Designing a minibinder for a DUF2267 domain-containing protein

The target was a DUF2267 domain-containing protein from Nostocales: MEYEQFLDAASQLPFIPDRETADAAVKAVLGILASKLDEEQAHQLTDNLPEPLNYQRLHSHQARKLPISADEYIAVICEQFKLDDIQASELIQETLRVTKEAVKDKIQELTSRLPADWSALIEAA

The starting binder had 91 residues: SEELLERAKKFAERSKSARAEALFERFERRVAASSRSSSSSSSSSSSSSFSRRARRLLRGFLFALEVIVAKDDEPEFLREIREFLRELKAQ

In silico complex, binder last:
Amino acid sequence: MEYEQFLDAASQLPFIPDRETADAAVKAVLGILASKLDEEQAHQLTDNLPEPLNYQRLHSHQARKLPISADEYIAVICEQFKLDDIQASELIQETLRVTKEAVKDKIQELTSRLPADWSALIEAA
Amino acid sequence: SEELLERAKKFAERSKSARAEALFERFERRVAASSRSSSSSSSSSSSSSFSRRARRLLRGFLFALEVIVAKDDEPEFLREIREFLRELKAQ
């Protein structure tokens, strides 16, 4: 799995105007997800991802999980990229679809300790 | 396409949530905007391009709806939303 596949997926969306924005969007989507995970799960995620999507970049050295709901996840992406909830959902969904392809059958372990809203979100992608 | 939109509307209504109904209205507006743009600009199969974009928008709607419903302890409804999403992905 190459990083270009993540950028290509985000760039399919008509509201992502260029490669630089796609890069920022992918990193934001996955950075928030990684920060929701504990250290072990964050390593399981990032070990299967291409550079520049590494543990240090995505997990931000936090000692505890980020206390954010799936609804707030969507809202943060809306605010950061000036999107509505449909657009933010498309972006998250496309990014997570490619992420699930990269981690394959390990996705079940990654989601096993997440709250129901997060598990539903990742399952939907 | 009209059947898919009607199913989505019924899901928004079933949620009994003003947020979900507002979400559906935003979804409808984006589908309408996509239809006008597709019909005026495409030199390839407009019907195929519109269908793909409309399905992507619908997946976005269902994705956001699932997050709303997940807070309400509605496991049967959540399963139905996921099945609808799976149907769209299989196409």

The site was mostly helical, with acidic target residues, including D71, D84, E90 and E123, scattered around nonpolar I74, I86, I92 and L121. The binder laid its fourth helix across this surface, flanked by its second and fifth. All structures and binding changes here were predicted by computer, not observed. Each trial started from the baseline, the best design up to then.

Trial 1. R26Q, G60A and A64H: predicted binding improved greatly over the starting design. On the second helix, Q26 traded a salt bridge with target D85 for hydrogen bonds to the backbone of D85 and I86. On the fourth, two small residues had only grazed the target. Now A60 rested against its S89 and E90, while H64 reached its I74 and D85 and hydrogen-bonded to S89. Filling that space plausibly helped, though no substitution was tested alone. All three were carried forward.

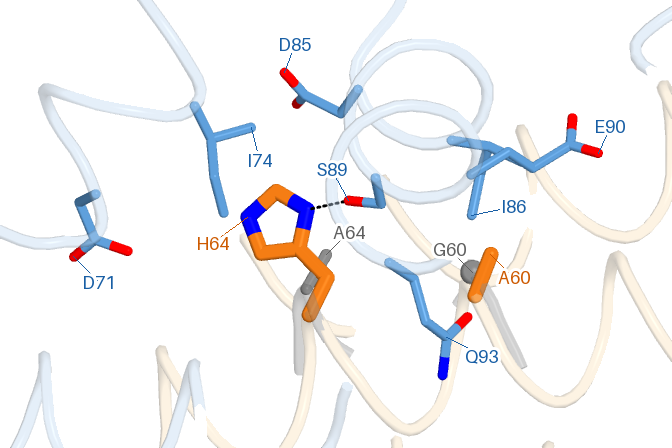
G60A and A64H near target I74, D85, S89 and E90, with old side chains gray, new ones orange and target residues blue. In every panel, a dashed line is a polar contact in that particular model; some don't hold up in repeat predictions, and the text doesn't count them.

Trial 2. As for L23Y, Q26G and R30Q, the binder was expected to bind far worse. It could not be placed reliably, so its new contacts were unknown. All three original residues had gripped the target's D84–Q87 stretch, and glycine could not supply glutamine's side-chain hydrogen bonds.

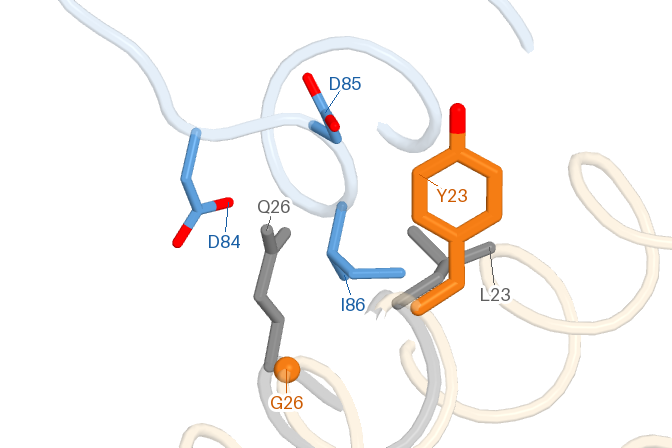
L23Y and Q26G beside target D84, D85 and I86.

Trial 3. Against the baseline, E6R with R59K likely tied on binding. Position 6, on the first helix, made no lasting contact either way. K59 only brushed target Q93, losing a hydrogen bond made by the binder's backbone, apparently at little cost.

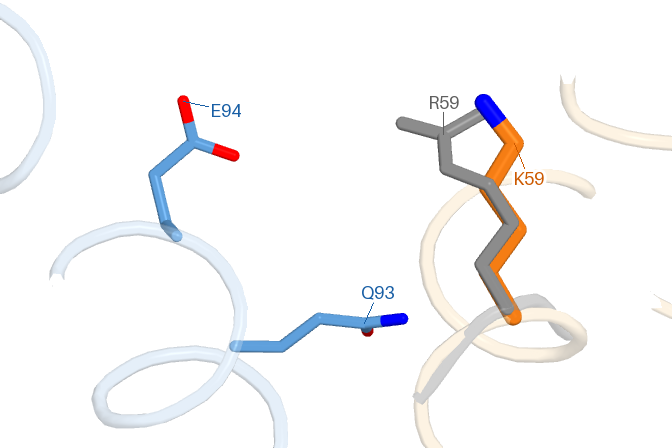
R59K near target Q93 and E94.

Trial 4. Relative to the baseline, S15A and R30H left predicted affinity about level. Position 15 stayed off the interface. H30 replaced the salt bridge to target D84 with a hydrogen bond and added contact with I86, so a positive charge seemed optional here.

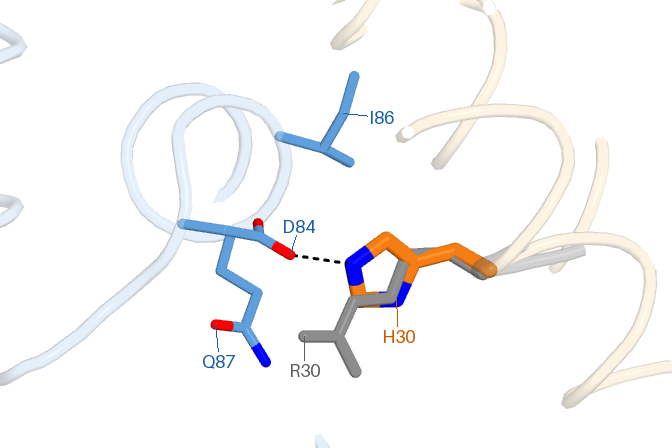
R30H beside target D84, I86 and Q87.

Trial 5. With S48R, F63L and H64R in place, the modelled binder badly underperformed the baseline. No dependable pose emerged. S48 had been outside the interface, but F63 had nestled among target I92, L121 and A124, and H64 against I74. Losing these neighboring rings may have undone the central packing.

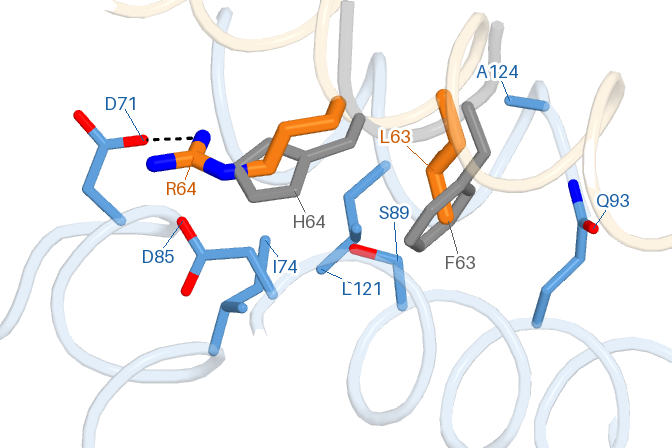
F63L and H64R amid target I74, S89, L121 and A124.

Trial 6. L23W and F63V: predicted binding deteriorated sharply, leaving the binder's position uncertain. Tryptophan may have crowded target D85 and I86, where leucine had fitted, or valine may have been too short to fill phenylalanine's place.

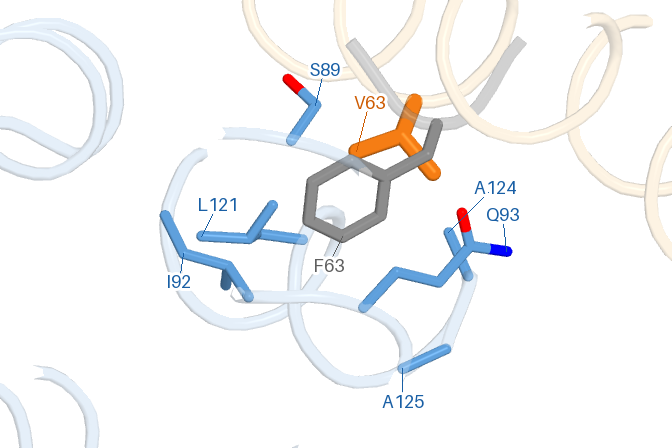
F63V facing target S89, I92, Q93, L121 and A124.

Trial 7. As for R56I, F61I and V67L, computed binding ended up far worse, with no trustworthy arrangement of the pair. On the fourth helix, R56 had hydrogen-bonded to target Q12, F61 had skimmed I86, and V67 had sat against target A70 and L121. Isoleucine could not make that hydrogen bond, and leucine may have needed more room than valine.

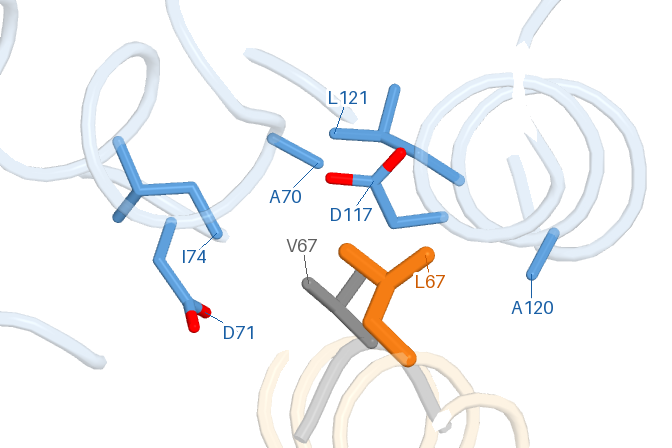
V67L, with the variant laid onto the earlier design's pose, near target A70, I74 and L121.

Trial 8. Against the baseline, A60T, I68K and L85F likely lost heavily, and the binding geometry was unresolved. A60 had lain against target S89 and E90, I68 had just reached D71, and L85, on the fifth helix, had touched A124. Larger side chains at 60 or 85 could have pushed the surfaces apart.

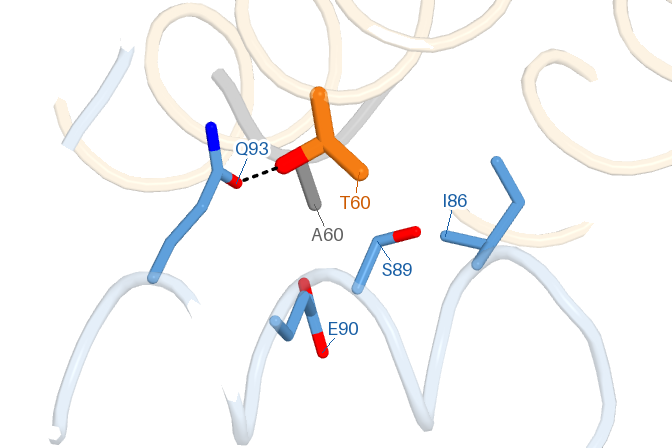
A60T near target I86, S89, E90 and Q93.

Trial 9. H64F, E66H and A70E kept predicted affinity near baseline. F64 still met target I74 and D85 without the hydrogen bond to S89, suggesting that the ring mattered more than that bond. H66 stayed against target A120 and A124 and removed a negative charge near E123, while binder E70 came against target D117. Gains and losses may have cancelled.

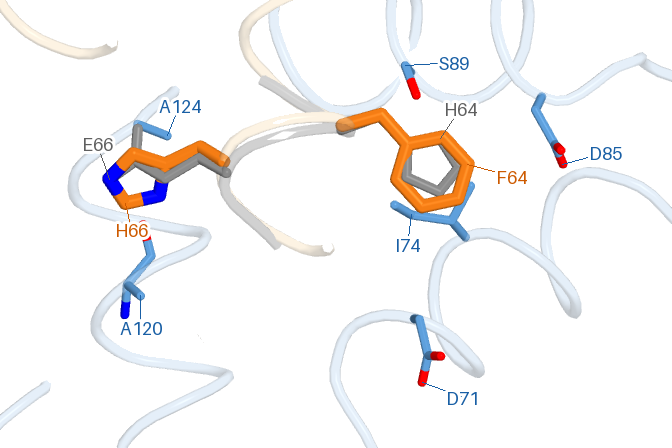
H64F and E66H near target I74, D85, S89, A120 and A124.

Trial 10. With R30Y, R56Q and R82K in place, the binder roughly matched the baseline in the predictions. Y30 exchanged a salt bridge for hydrogen bonds to target D84 and Q87. Q56 lost the hydrogen bond to target Q12, and K82 touched E123 without arginine's salt bridge. None of these arginines looked indispensable.

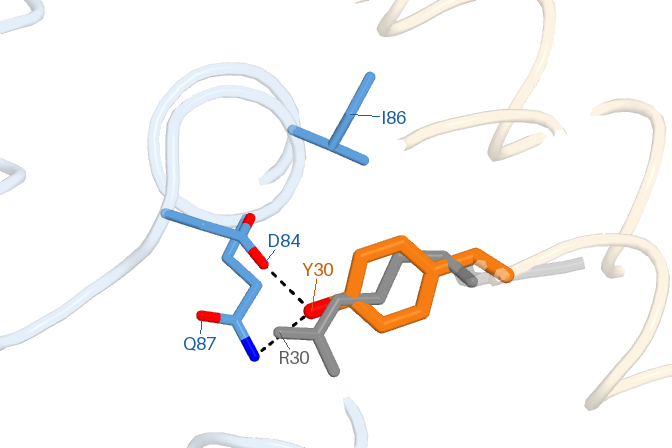
R30Y beside target D84, I86 and Q87.

Trial 11. E28M and E66I: predicted binding improved over the baseline. Position 28 made no lasting target contact before or after. I66 kept glutamate's contacts with target A120 and A124 but brought no negative charge near E123, and binder F61, V67 and K71 gained contacts. Since H66 had also removed the charge in a trial that tied, a nonpolar fit to the alanines may have mattered, though E28M could have contributed. Both substitutions entered the baseline.

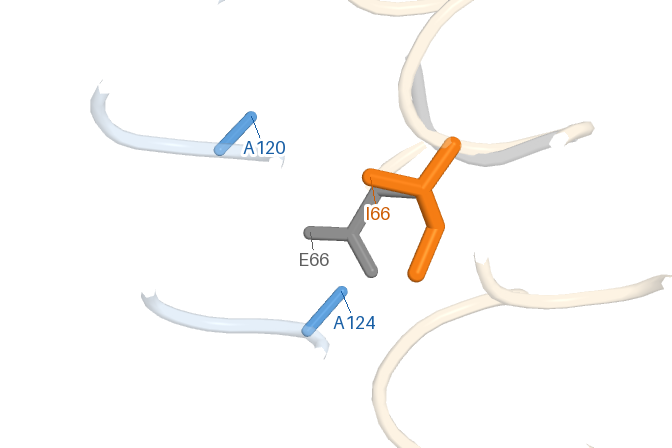
E66I against target A120 and A124.

Trial 12. As for E2R, E6R and R30H, the binder was expected to bind about as well as before. Neither first-helix position engaged the target, and H30 again swapped the salt bridge with target D84 for a hydrogen bond.

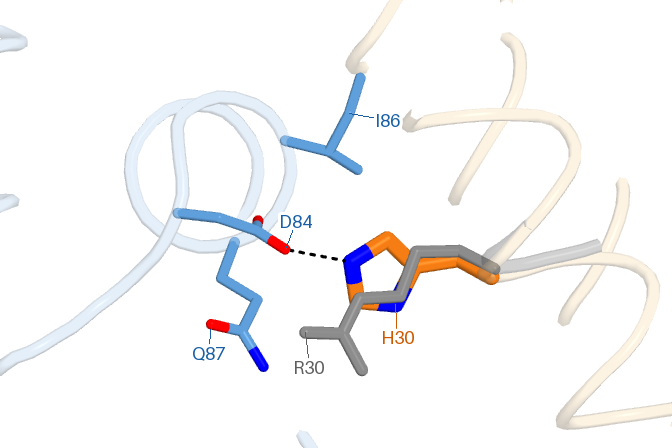
R30H near target D84, I86 and Q87.

Trial 13. Against the baseline, R30D, F61V and I66M likely lost by a wide margin. D30 put a negative charge beside target D84, plausibly turning attraction into repulsion, and nearby Q26 lost its hydrogen bond to the target's D85 backbone. V61 still touched target I86, but M66 kept A124 while losing A120, so the cause may have been shared.

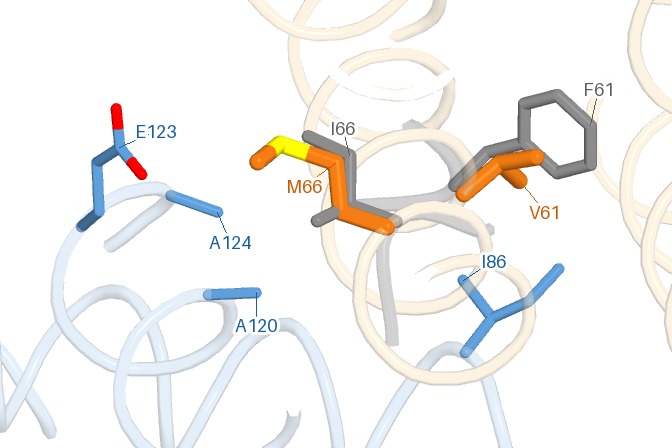
I66M and F61V with target I86, A120, E123 and A124.

Trial 14. A18P, R30H and R82Q held computed affinity around baseline. Position 18 stayed clear of the target, H30 hydrogen-bonded to its D84 as before, and Q82 gave up the salt bridge to its E123 without evident cost.

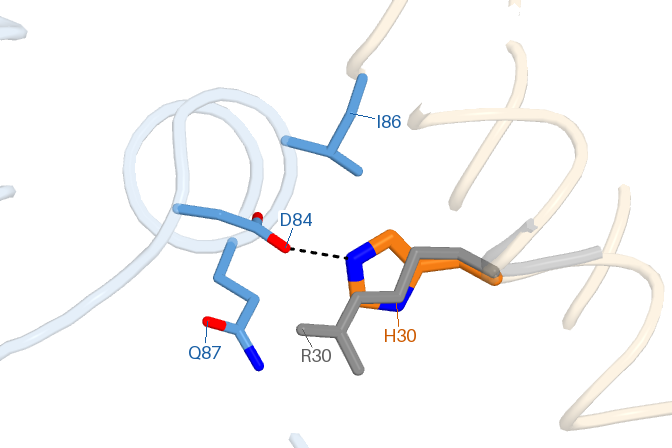
R30H alongside target D84, I86 and Q87.

Trial 15. With S34A and R82Q in place, the modelled binder performed about like the baseline. Position 34 remained outside the interface. Q82 only grazed target E123, but binder R86 took over the salt bridge, perhaps compensating.

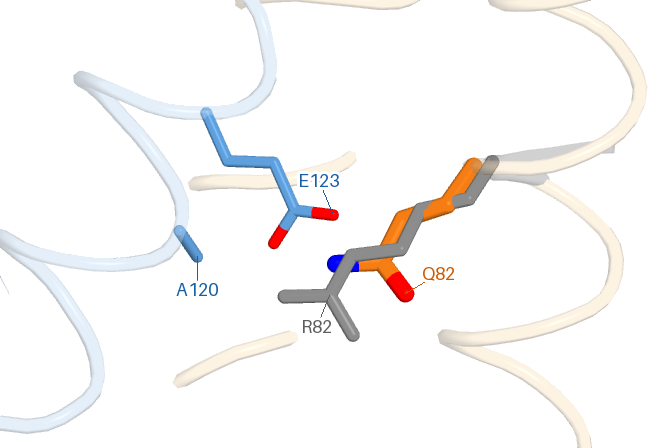
R82Q near target A120 and E123.

Trial 16. K71R and R82G: predicted binding held steady. Binder R71 preserved lysine's salt bridge to target D71, though with less packing. G82 abandoned target E123 altogether, again suggesting that this bridge contributed little.

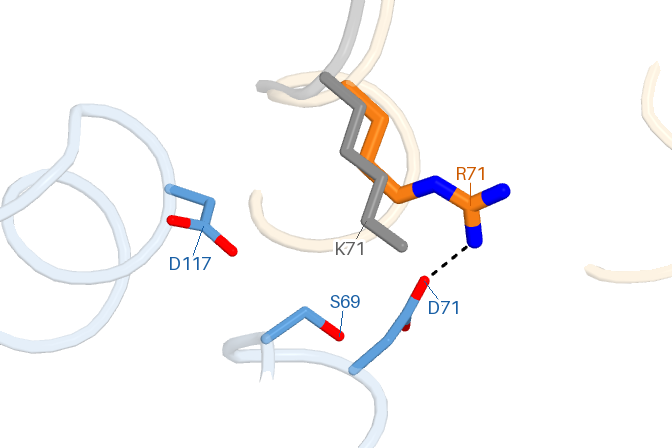
K71R near target S69, D71 and D117.

Trial 17. As for R53Q, F63Y and V67F, predicted binding ended up far worse. Q53, on the fourth helix, lost a salt bridge to target E90. Y63 kept phenylalanine's contacts and added a hydrogen bond to the target's L121 backbone, so contacts did not show it to be at fault. F67 retained target I74 and L121 but lost A70 and D71, perhaps because its bulk fitted poorly.

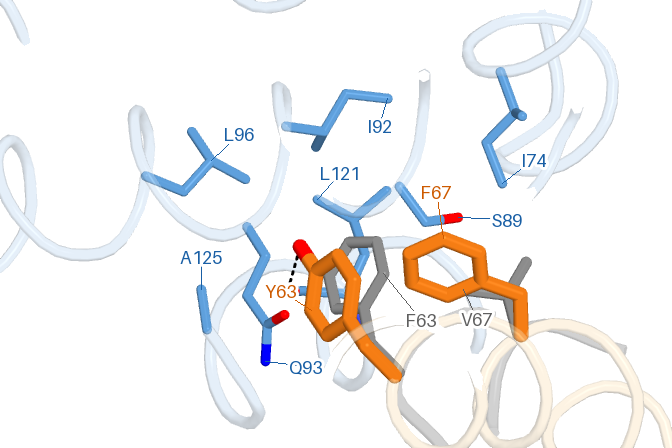
F63Y and V67F among target I74, S89, I92, Q93 and L121.

The best design came from trial 11 and carried R26Q, E28M, G60A, A64H and E66I. It had a confidently modelled interface and was predicted to bind far better than the start: SEELLERAKKFAERSKSARAEALFEQFMRRVAASSRSSSSSSSSSSSSSFSRRARRLLRAFLFHLIVIVAKDDEPEFLREIREFLRELKAQ

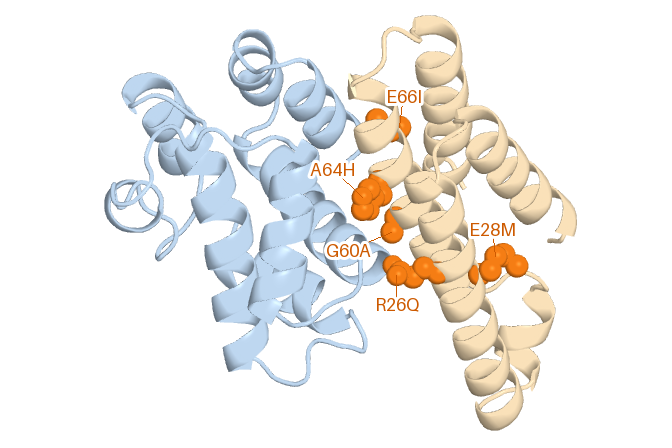
The final complex, with the target pale blue, the binder pale orange and side chains that differ from the start as orange spheres.

So what did this target want? The predictions favored a closely fitted fourth helix: small alanine at 60 against target S89 and E90, phenylalanine at 63 among I92, L121 and A124, a ring at 64 over I74, isoleucine at 66 against A120 and A124, and compact valine at 67. On the second helix, they favored leucine at 23, glutamine at 26 to bond with the target's backbone, and arginine, histidine or tyrosine at 30 facing D84. Lysine or arginine at 71 suited target D71, while position 82 tolerated wide variation.

The predictions argued against an acid at 30, bulkier residues at 23, 60 or 67, and replacing F63. Those substitutions always came with others, so each caution remains an inference.